Target, an anti-sigma factor antagonist from Bacillota: MEQNMEEYAIIDNYLCIKMPQEVDHHGAAGIRECADRLILDDKVKNIVFDFENTTFMDSSGLGIIIGRYRKISCFGGKVYAINTSERINRILKASGMSAIIEILA

Starting binder, a 119-residue nanobody (VHH): QLQLVESGGGLVQPGGSLRLSCEASGSGFSDYIMAWYRQAPGKQRELVAWIYTAGSTIYADSVKGRFTISRDNAKNTVYLQMNSLRPEDTAIYYCAATRYSYEGRPPHWGKGTPVTVSS

Here is the predicted structure of the unmutated complex.
């Protein structure tokens, strides 16, 4: 199954990341590398994690969110999560991510 | 190629309302993230509101509670309902569209529609 590939959109200073189906050690590595390059190259200030395709996330996935937050918070940037399933929403809230990420309906 | 045409701008008194429309021509509208930007004379263009393919929205703090972005995929149109308008909302308003790709692409831009809020 080739459903675990991320995609990107850039508009103004926002980087939107369509997260893979399983946000784990494998998926996290690719996202970390590509997102960091785009942040540097395109003067990104804000990040949106789009979980439309995501059905599973573990601590590696949470690490991506925290790592990207740390990178952009120095510039006053914000991190958002959109299209979260009930399960993903619960994971984000239970892990305390609400303090660093704005979960949108 | 997606092409965008804004309409609905004009002159309005403070406290008034306007509804901007952005009609897209081309294929794949439902796959695009749509946004409204504005640019006042002598200032940088700024994001006003943003709507994702599935309808999630993001607003600039200066317009939260007053502006509403929406989309109608059957009509290939995105809207900006602007209520409680203030003189500082005076600007040229631009529609923009982008979609997901491996590399991140620059957005498509409309030509803009002017809005003037004045007594």
């Amino acid at each position: 199954m080739e459903q675990n590939m991320e995609e990107y959109a850039i508009i103004d200073n926002y980087l939107c990341i369509k997260m893979p189906q399983e946000v784990d050690h494998h998926g996290a590595a690719g996202i970390r590398e590509c997102a960091d390059r785009l942040i540097l190259d395109d003067k990104v200030k804000n990040i949106v994690f789009d979980f439309e395709n995501t059905t599973f996330m573990d601590s590696s996935g949470l690490g991506i969110i925290i790592g990207r937050y740390r990178k952009i918070s120095c510039f006053g940037g914000k991190v958002y999560a959109i299209n979260t399933s009930e399960r993903i929403n619960r994971i984000l809230k239970a892990s305390g991510m609400s303090a660093i990420i704005e979960i949108l309906a | 190629q997606l092409q965008l045409v804004e309409s609905g701008g004009g002159l309005v008194q403070p406290g008034g309302s306007l509804r901007l429309s952005c009609e897209a021509s081309g294929s794949g509208f439902s796959d695009y993230i749509m946004a409204w930007y504005r640019q006042a004379p002598g200032k940088q263009r700024e994001l006003v509101a943003w709507i994702y393919t599935a309808g999630s929205t993001i607003y600039a703090d200066s317009v939260k509670g007053r502006f509403t972005i929406s989309r109608d995929n059957a009509k290939n149109t995105v809207y900006l309902q602007m209520n409680s308008l203030r003189p500082e909302d005076t600007a040229i308003y631009y529609c923009a569209a982008t979609r997901y790709s491996y590399e991140g692409r620059p957005p498509h831009w409309g030509k803009g529609t002017p809005v003037t809020v004045s007594s």

The site lies mainly on the target's strands, where I11, Y14, C16, V48, Y80 and I82 offer a largely hydrophobic surface, with E7, Y8, K18 and D50 alongside. The binder meets it with the loops CDR2 and CDR3 and with framework residues Y37 and L47. Numbering runs sequentially along each chain and follows no antibody scheme.

All structures and outcomes here are predictions, and none comes from an experiment. Each mutant is made from, and compared with, the best design so far, called the baseline.

## T98S

Does the T98S mutant bind better or worse than the starting design? Neither: it is predicted to be about the same, and the baseline stays. In the binder's CDR3, T98 rests against target I11, and serine keeps that contact despite having no methyl group. Binder Y37 loses its own contact with I11, at no evident cost.

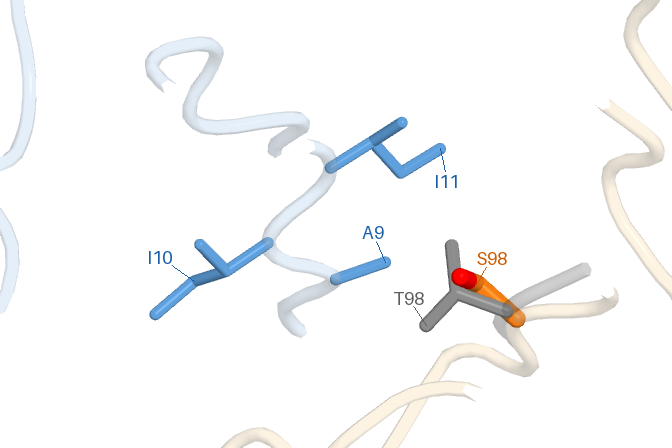
T98S beside target A9, I10 and I11, with the old side chain in gray, the new one in orange and target residues in blue. In every panel, a dashed line is a polar contact in that particular model; the text counts only contacts that most of the models share.

## Y100R

Which way does affinity move with Y100R? Sharply downward in the prediction, so tyrosine stays. Binder Y100, in CDR3, lies against target E7, Y8, A9, C16, I17 and K18 and hydrogen-bonds to D50. The mutant cannot be placed reliably on the target, so its contacts are unknown. This baseline seems to depend on the broad ring in a way that a flexible, charged chain cannot satisfy.

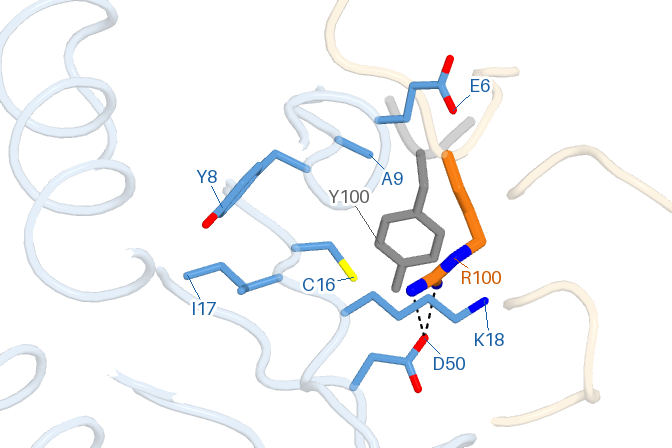
Y100R, shown with target Y8, A9, C16, K18 and D50.

## G104P

Is G104P a change that gains affinity? Yes, predicted affinity improves, and this mutant becomes the baseline. Glycine at this CDR3 position only grazes target Y8 and I10, whereas proline settles against both and reaches L38 on a target helix. Its ring adds nonpolar surface and restricts the backbone, and either could help. Elsewhere, binder S56 trades a hydrogen bond to the backbone of target A105 for one to N83, and binder I58 meets target V48.

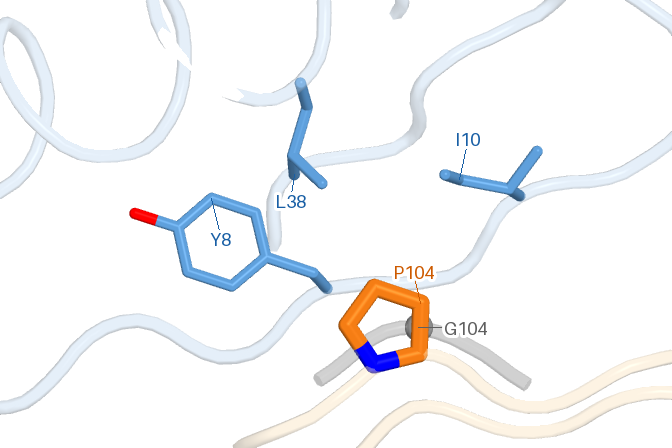
G104P with target Y8, I10 and L38.

## Y52S

What is the net effect of Y52S? A net gain in predicted binding, so S52 joins P104 in the baseline. The CDR2 tyrosine presses on target C16, V48 and I82, while serine scarcely reaches I82.

The lost packing cannot explain a gain, but the neighbours also shift. Binder I33, W50 and I58 pick up target I11, V48 and Y14 respectively, although binder Y37 leaves I11 and binder I58 leaves V48. The smaller residue may let the surrounding surface sit better.

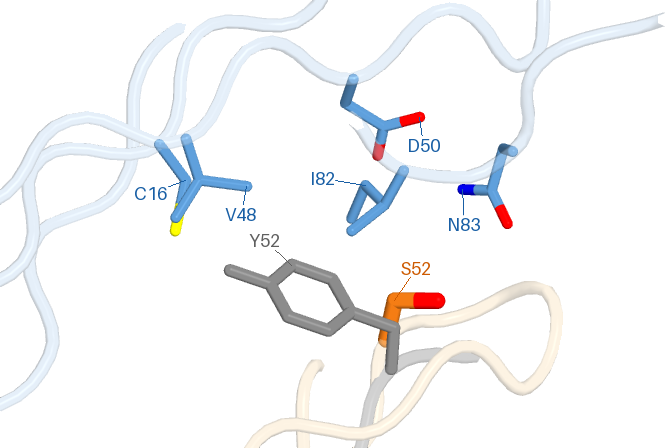
Y52S near target C16, V48 and I82.

## S101K

Is the S101K mutant a weaker or stronger partner? Weaker, the prediction suggests, and serine is retained. Both residues make a backbone-to-backbone hydrogen bond from CDR3 to target Y8, so the difference seems to lie in the rest of the loop. Binder Y102 gains backbone hydrogen bonds to target M5 and Y8 and contact with I10. However, binder Y100 loses target E7, and binder P104 loses target I10 and L38, which may outweigh the gains.

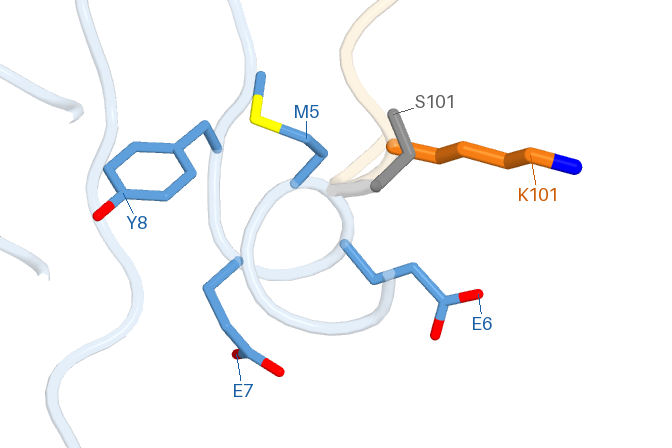
S101K alongside target M5, E6, E7 and Y8.

## W50Y

How would you describe the impact of W50Y on binding? Most likely negligible, as modelled, and the baseline keeps tryptophan. In CDR2, W50 spans target I11, Y14, C16 and V48, of which the smaller tyrosine holds only C16. Neighbours may compensate: binder I33 moves from target I11 to C16, while binder Y37 leans on target I11 and shifts its hydrogen bond from the D12 backbone to that of I11. Binder L47 loses target D12.

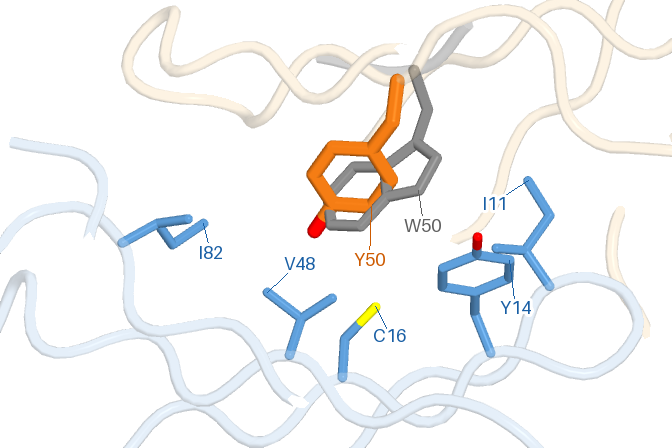
W50Y among target I11, Y14, C16 and V48.

## Y102R

Suppose you are thinking of ordering Y102R: does it bind better or worse than the baseline? Better, by the prediction, and R102 is carried forward. The CDR3 tyrosine only skims target N4, E6, E7 and Y8. Arginine lies against target M5, hydrogen-bonds to the backbone of E6 and forms a salt bridge with its side chain. A long, positive residue appears well suited to this acidic stretch.

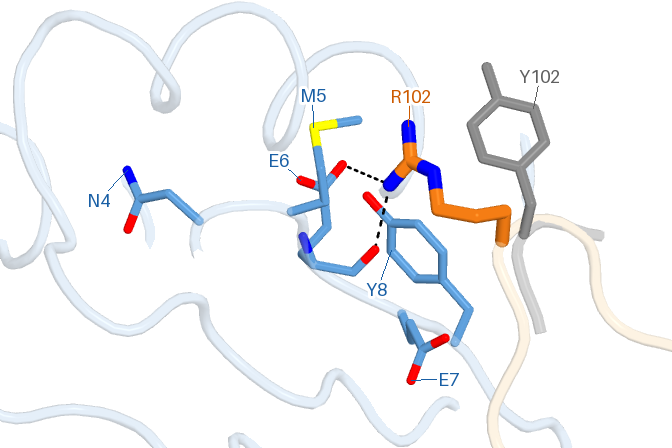
Y102R with the target segment from N4 to Y8.

## R99G

In which direction does R99G take affinity? Nowhere: computed affinity stays put, as does the baseline. Arginine and glycine alike make only glancing contact from CDR3 with target Y8 and A9, so there is probably little to lose. Next door, binder T98 shifts from target I11 to A9.

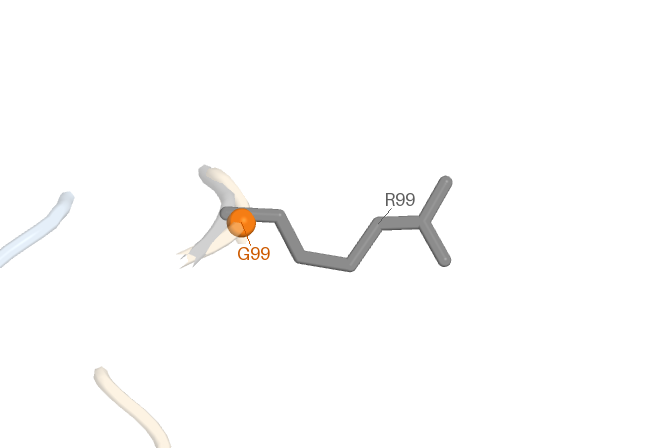
R99G, with no target residue close enough to be drawn.

## I33F

Does I33F raise affinity? No, predicted affinity is unchanged, and isoleucine stays. Binder I33, in CDR1, touches target I11 and C16, and phenylalanine keeps both while extending to A9. Binder T98 again exchanges target I11 for A9. Either hydrophobic side chain seems to cover this patch adequately.

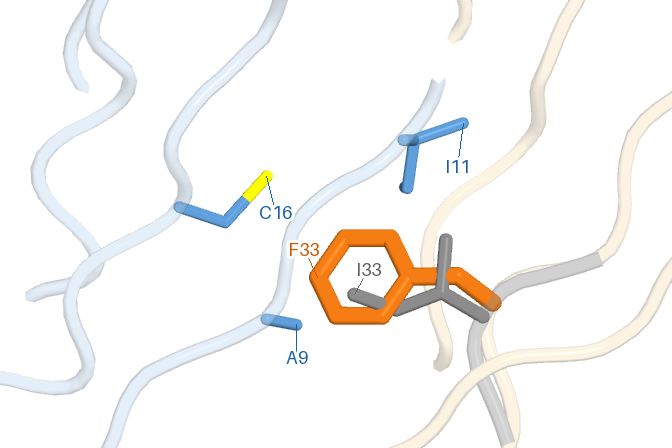
I33F beside target A9, I11 and C16.

## Y100R on the current baseline

What is the net effect of Y100R now that the baseline carries S52, R102 and P104? No net effect is predicted, and tyrosine is kept. Arginine gives up much of the ring's packing but still touches target Y8 and K18. It forms salt bridges with target D50 and E52, while sitting close to the like charge of K18.

The same change fares far worse in the starting design. The intervening changes may hold the binder in place well enough to accommodate it, though none can be singled out.

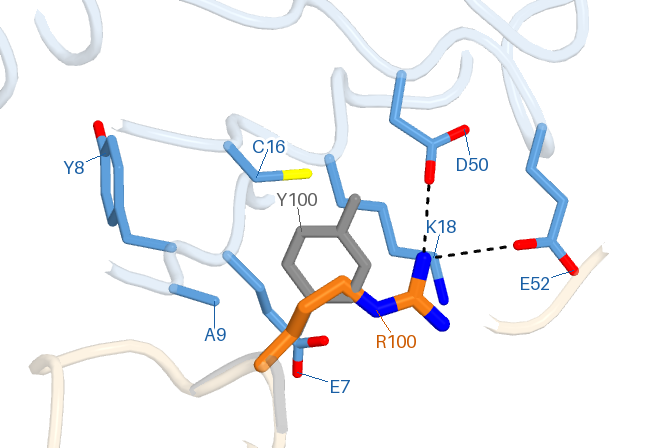
Y100R with target Y8, K18, D50 and E52.

## S56A

Does S56A make a weaker or stronger partner? Apparently neither, as computed, so the baseline stands. Serine and alanine at this CDR2 position both sit against target I82. The serine has no hydrogen bond to the target in this baseline, which may be why its hydroxyl is dispensable.

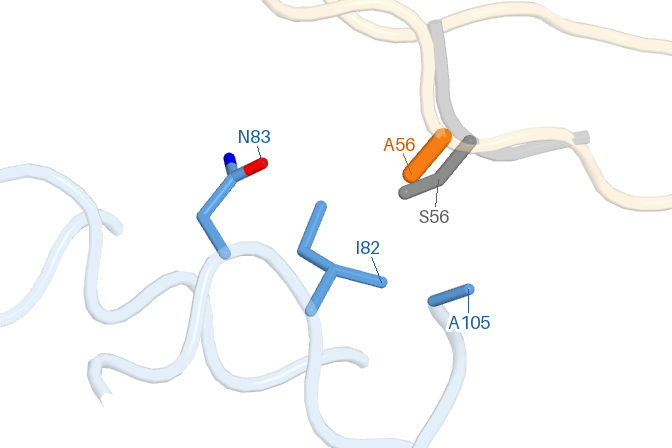
S56A near target I82, N83 and A105.

## T98I

What impact does T98I have on binding? Probably a negligible one, according to the prediction, and threonine remains. Isoleucine preserves the contact with target I11 and adds A9. A nonpolar side chain suits those neighbours, but the extra contact brings no evident advantage.

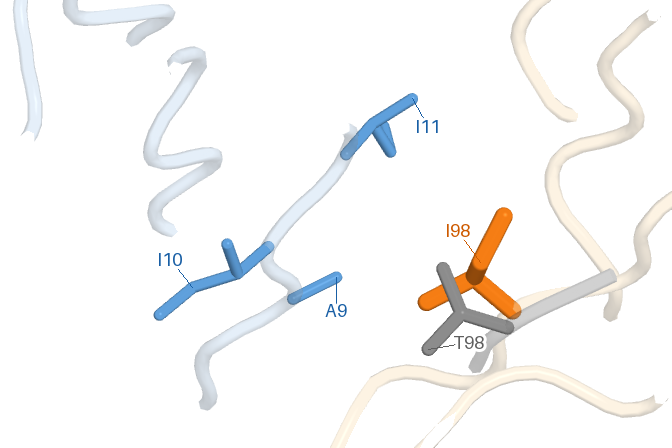
T98I next to target A9, I10 and I11.

## R99V

If you order R99V, should you expect better or worse binding? Neither: it is modelled as about the same and is not adopted. Like arginine, valine merely brushes target Y8 and A9. Together with the glycine mutant, this suggests that the side chain at binder position 99 contributes little to the interface.

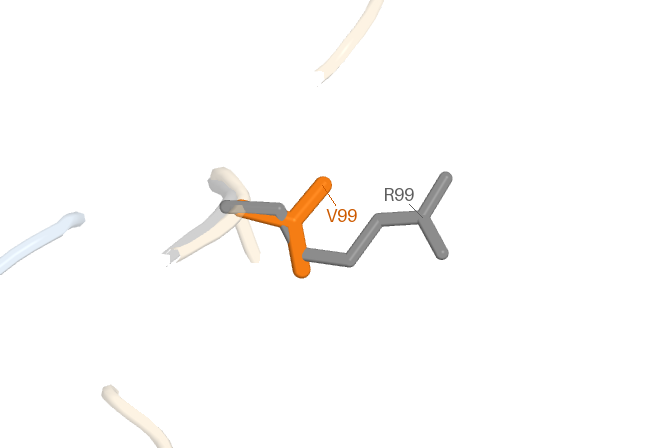
R99V, where no target residue lies near enough to appear.

## E103D

Where does affinity go with E103D? It holds level in the prediction, and the baseline keeps glutamate. Binder E103, in CDR3, forms a salt bridge with R37 on a target helix. Aspartate has the same charge but a shorter reach, and makes no lasting contact with the target. The bridge may be worth little, as is common when water competes for surface charges.

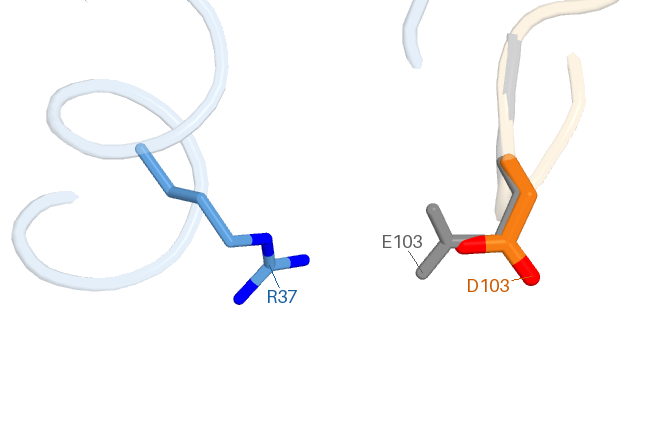
E103D with target R37.

## R102H

Is R102H a gain for affinity? No, it reduces predicted affinity, so arginine stays. Histidine touches target N4 but gives up the packing on M5 and both the hydrogen bond and the salt bridge to E6. Shorter and mostly uncharged, it seems, like tyrosine, poorly equipped to engage that glutamate. New contacts from binder A35 and Y37 to target I11, and from binder P104 to target A9, do not make up the difference.

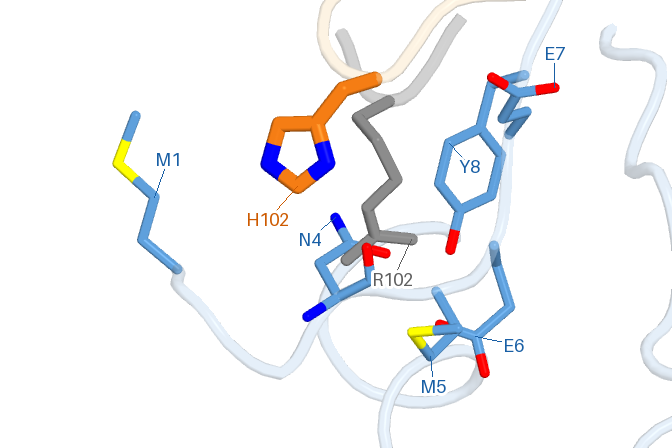
R102H beside target N4, M5 and E6.

## S101F

On balance, what does S101F do to binding? It has no net effect in the prediction, and serine remains. Phenylalanine keeps the backbone hydrogen bond to target Y8, an interaction that needs no particular side chain. Since this large ring is tolerated, bulk alone is unlikely to explain the lysine result. Lysine's charge could matter, as could the earlier baseline, which still has Y102.

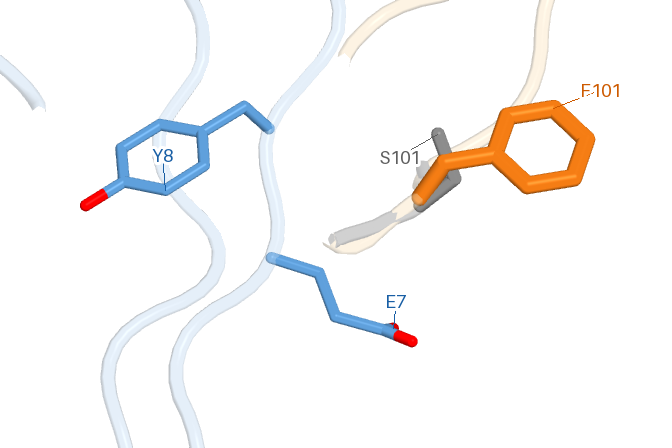
S101F alongside target E7 and Y8.

## A54G

Is the A54G mutant a stronger or weaker partner? Neither, it appears from the prediction, and the baseline is unaltered. This CDR2 position hardly reaches target N83 with either residue, so removing the methyl group probably takes little from the interface.

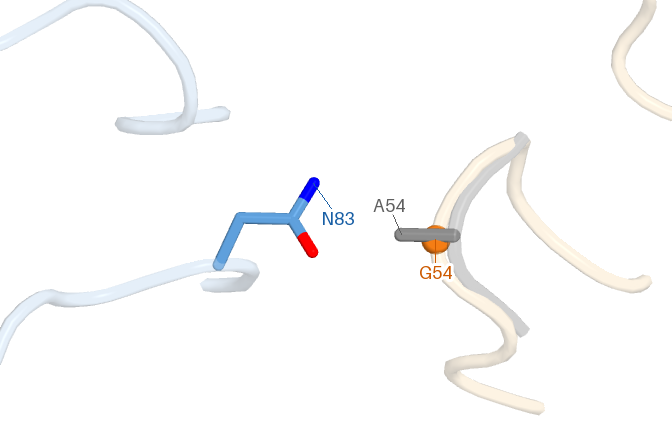
A54G near target N83.

## Y100N

How does Y100N affect binding? Negligibly, most likely, as computed, and tyrosine stays. Asparagine retains target E7 and K18 but loses Y8, A9, C16, I17 and the hydrogen bond to D50. The contacts do not explain why so much can go at so little cost. The result does agree with arginine's on this baseline, suggesting that the design no longer depends on the ring.

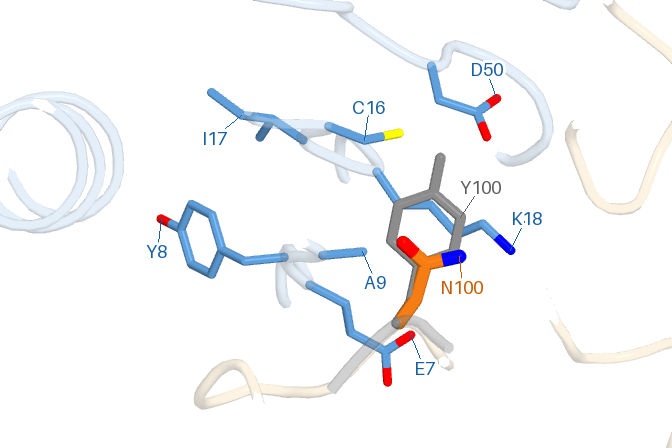
Y100N with target E7, Y8, C16, K18 and D50.

## T98R

Would a T98R mutant bind better or worse than the baseline? About the same, the prediction says, and threonine is retained. Arginine keeps target I11 and also lies along I10, hydrogen-bonding to its backbone. Serine, threonine, isoleucine and arginine all reach I11 and fare alike, so binder position 98 appears permissive.

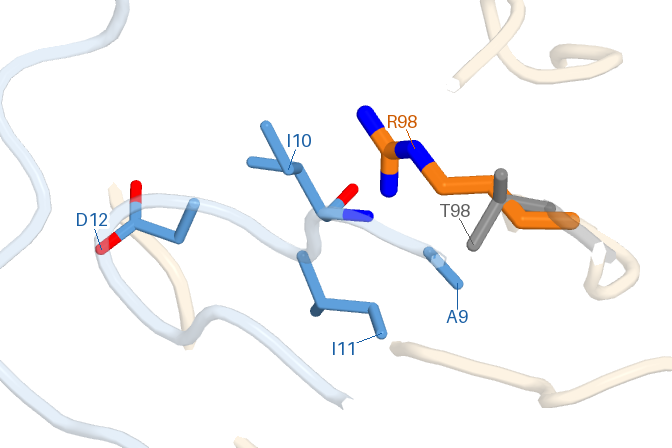
T98R beside target A9, I10, I11 and D12.

## The resulting design

The best design overall carries Y52S, Y102R and G104P. It is predicted to bind far better than the start, and its interface is modelled with confidence.

Its sequence: QLQLVESGGGLVQPGGSLRLSCEASGSGFSDYIMAWYRQAPGKQRELVAWISTAGSTIYADSVKGRFTISRDNAKNTVYLQMNSLRPEDTAIYYCAATRYSREPRPPHWGKGTPVTVSS

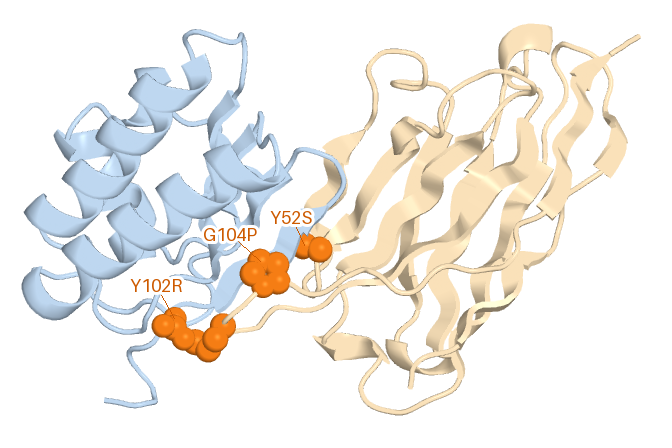
The whole final complex, with the target in pale blue, the binder in pale orange and the side chains from Y52S, Y102R and G104P as orange spheres.

What does this target want from a binder? The predictions favor hydrophobic and aromatic cover over its strands. Binder I33 and W50 share target I11 and C16, binder L47 and I58 meet target Y14, and binder Y37 hydrogen-bonds to the backbone of target D12. Within this surface, a small serine at binder position 52 is preferred to tyrosine.

In CDR3, they favor proline at 104 against target Y8, I10 and L38, and arginine at 102 to pair with target E6. Binder position 101 supplies a backbone hydrogen bond to target Y8. Tyrosine at binder position 100 gives broad packing and is the safer choice, although arginine and asparagine are tolerated once S52, R102 and P104 are present.

The predictions argue against histidine or tyrosine at binder position 102, glycine at 104, lysine at 101 in the setting tried, and arginine at 100 in the starting design. The changes tried at binder positions 33, 50, 54, 56, 98, 99 and 103 leave predicted binding about level, even where they add contacts, so a side chain is best judged together with the design around it.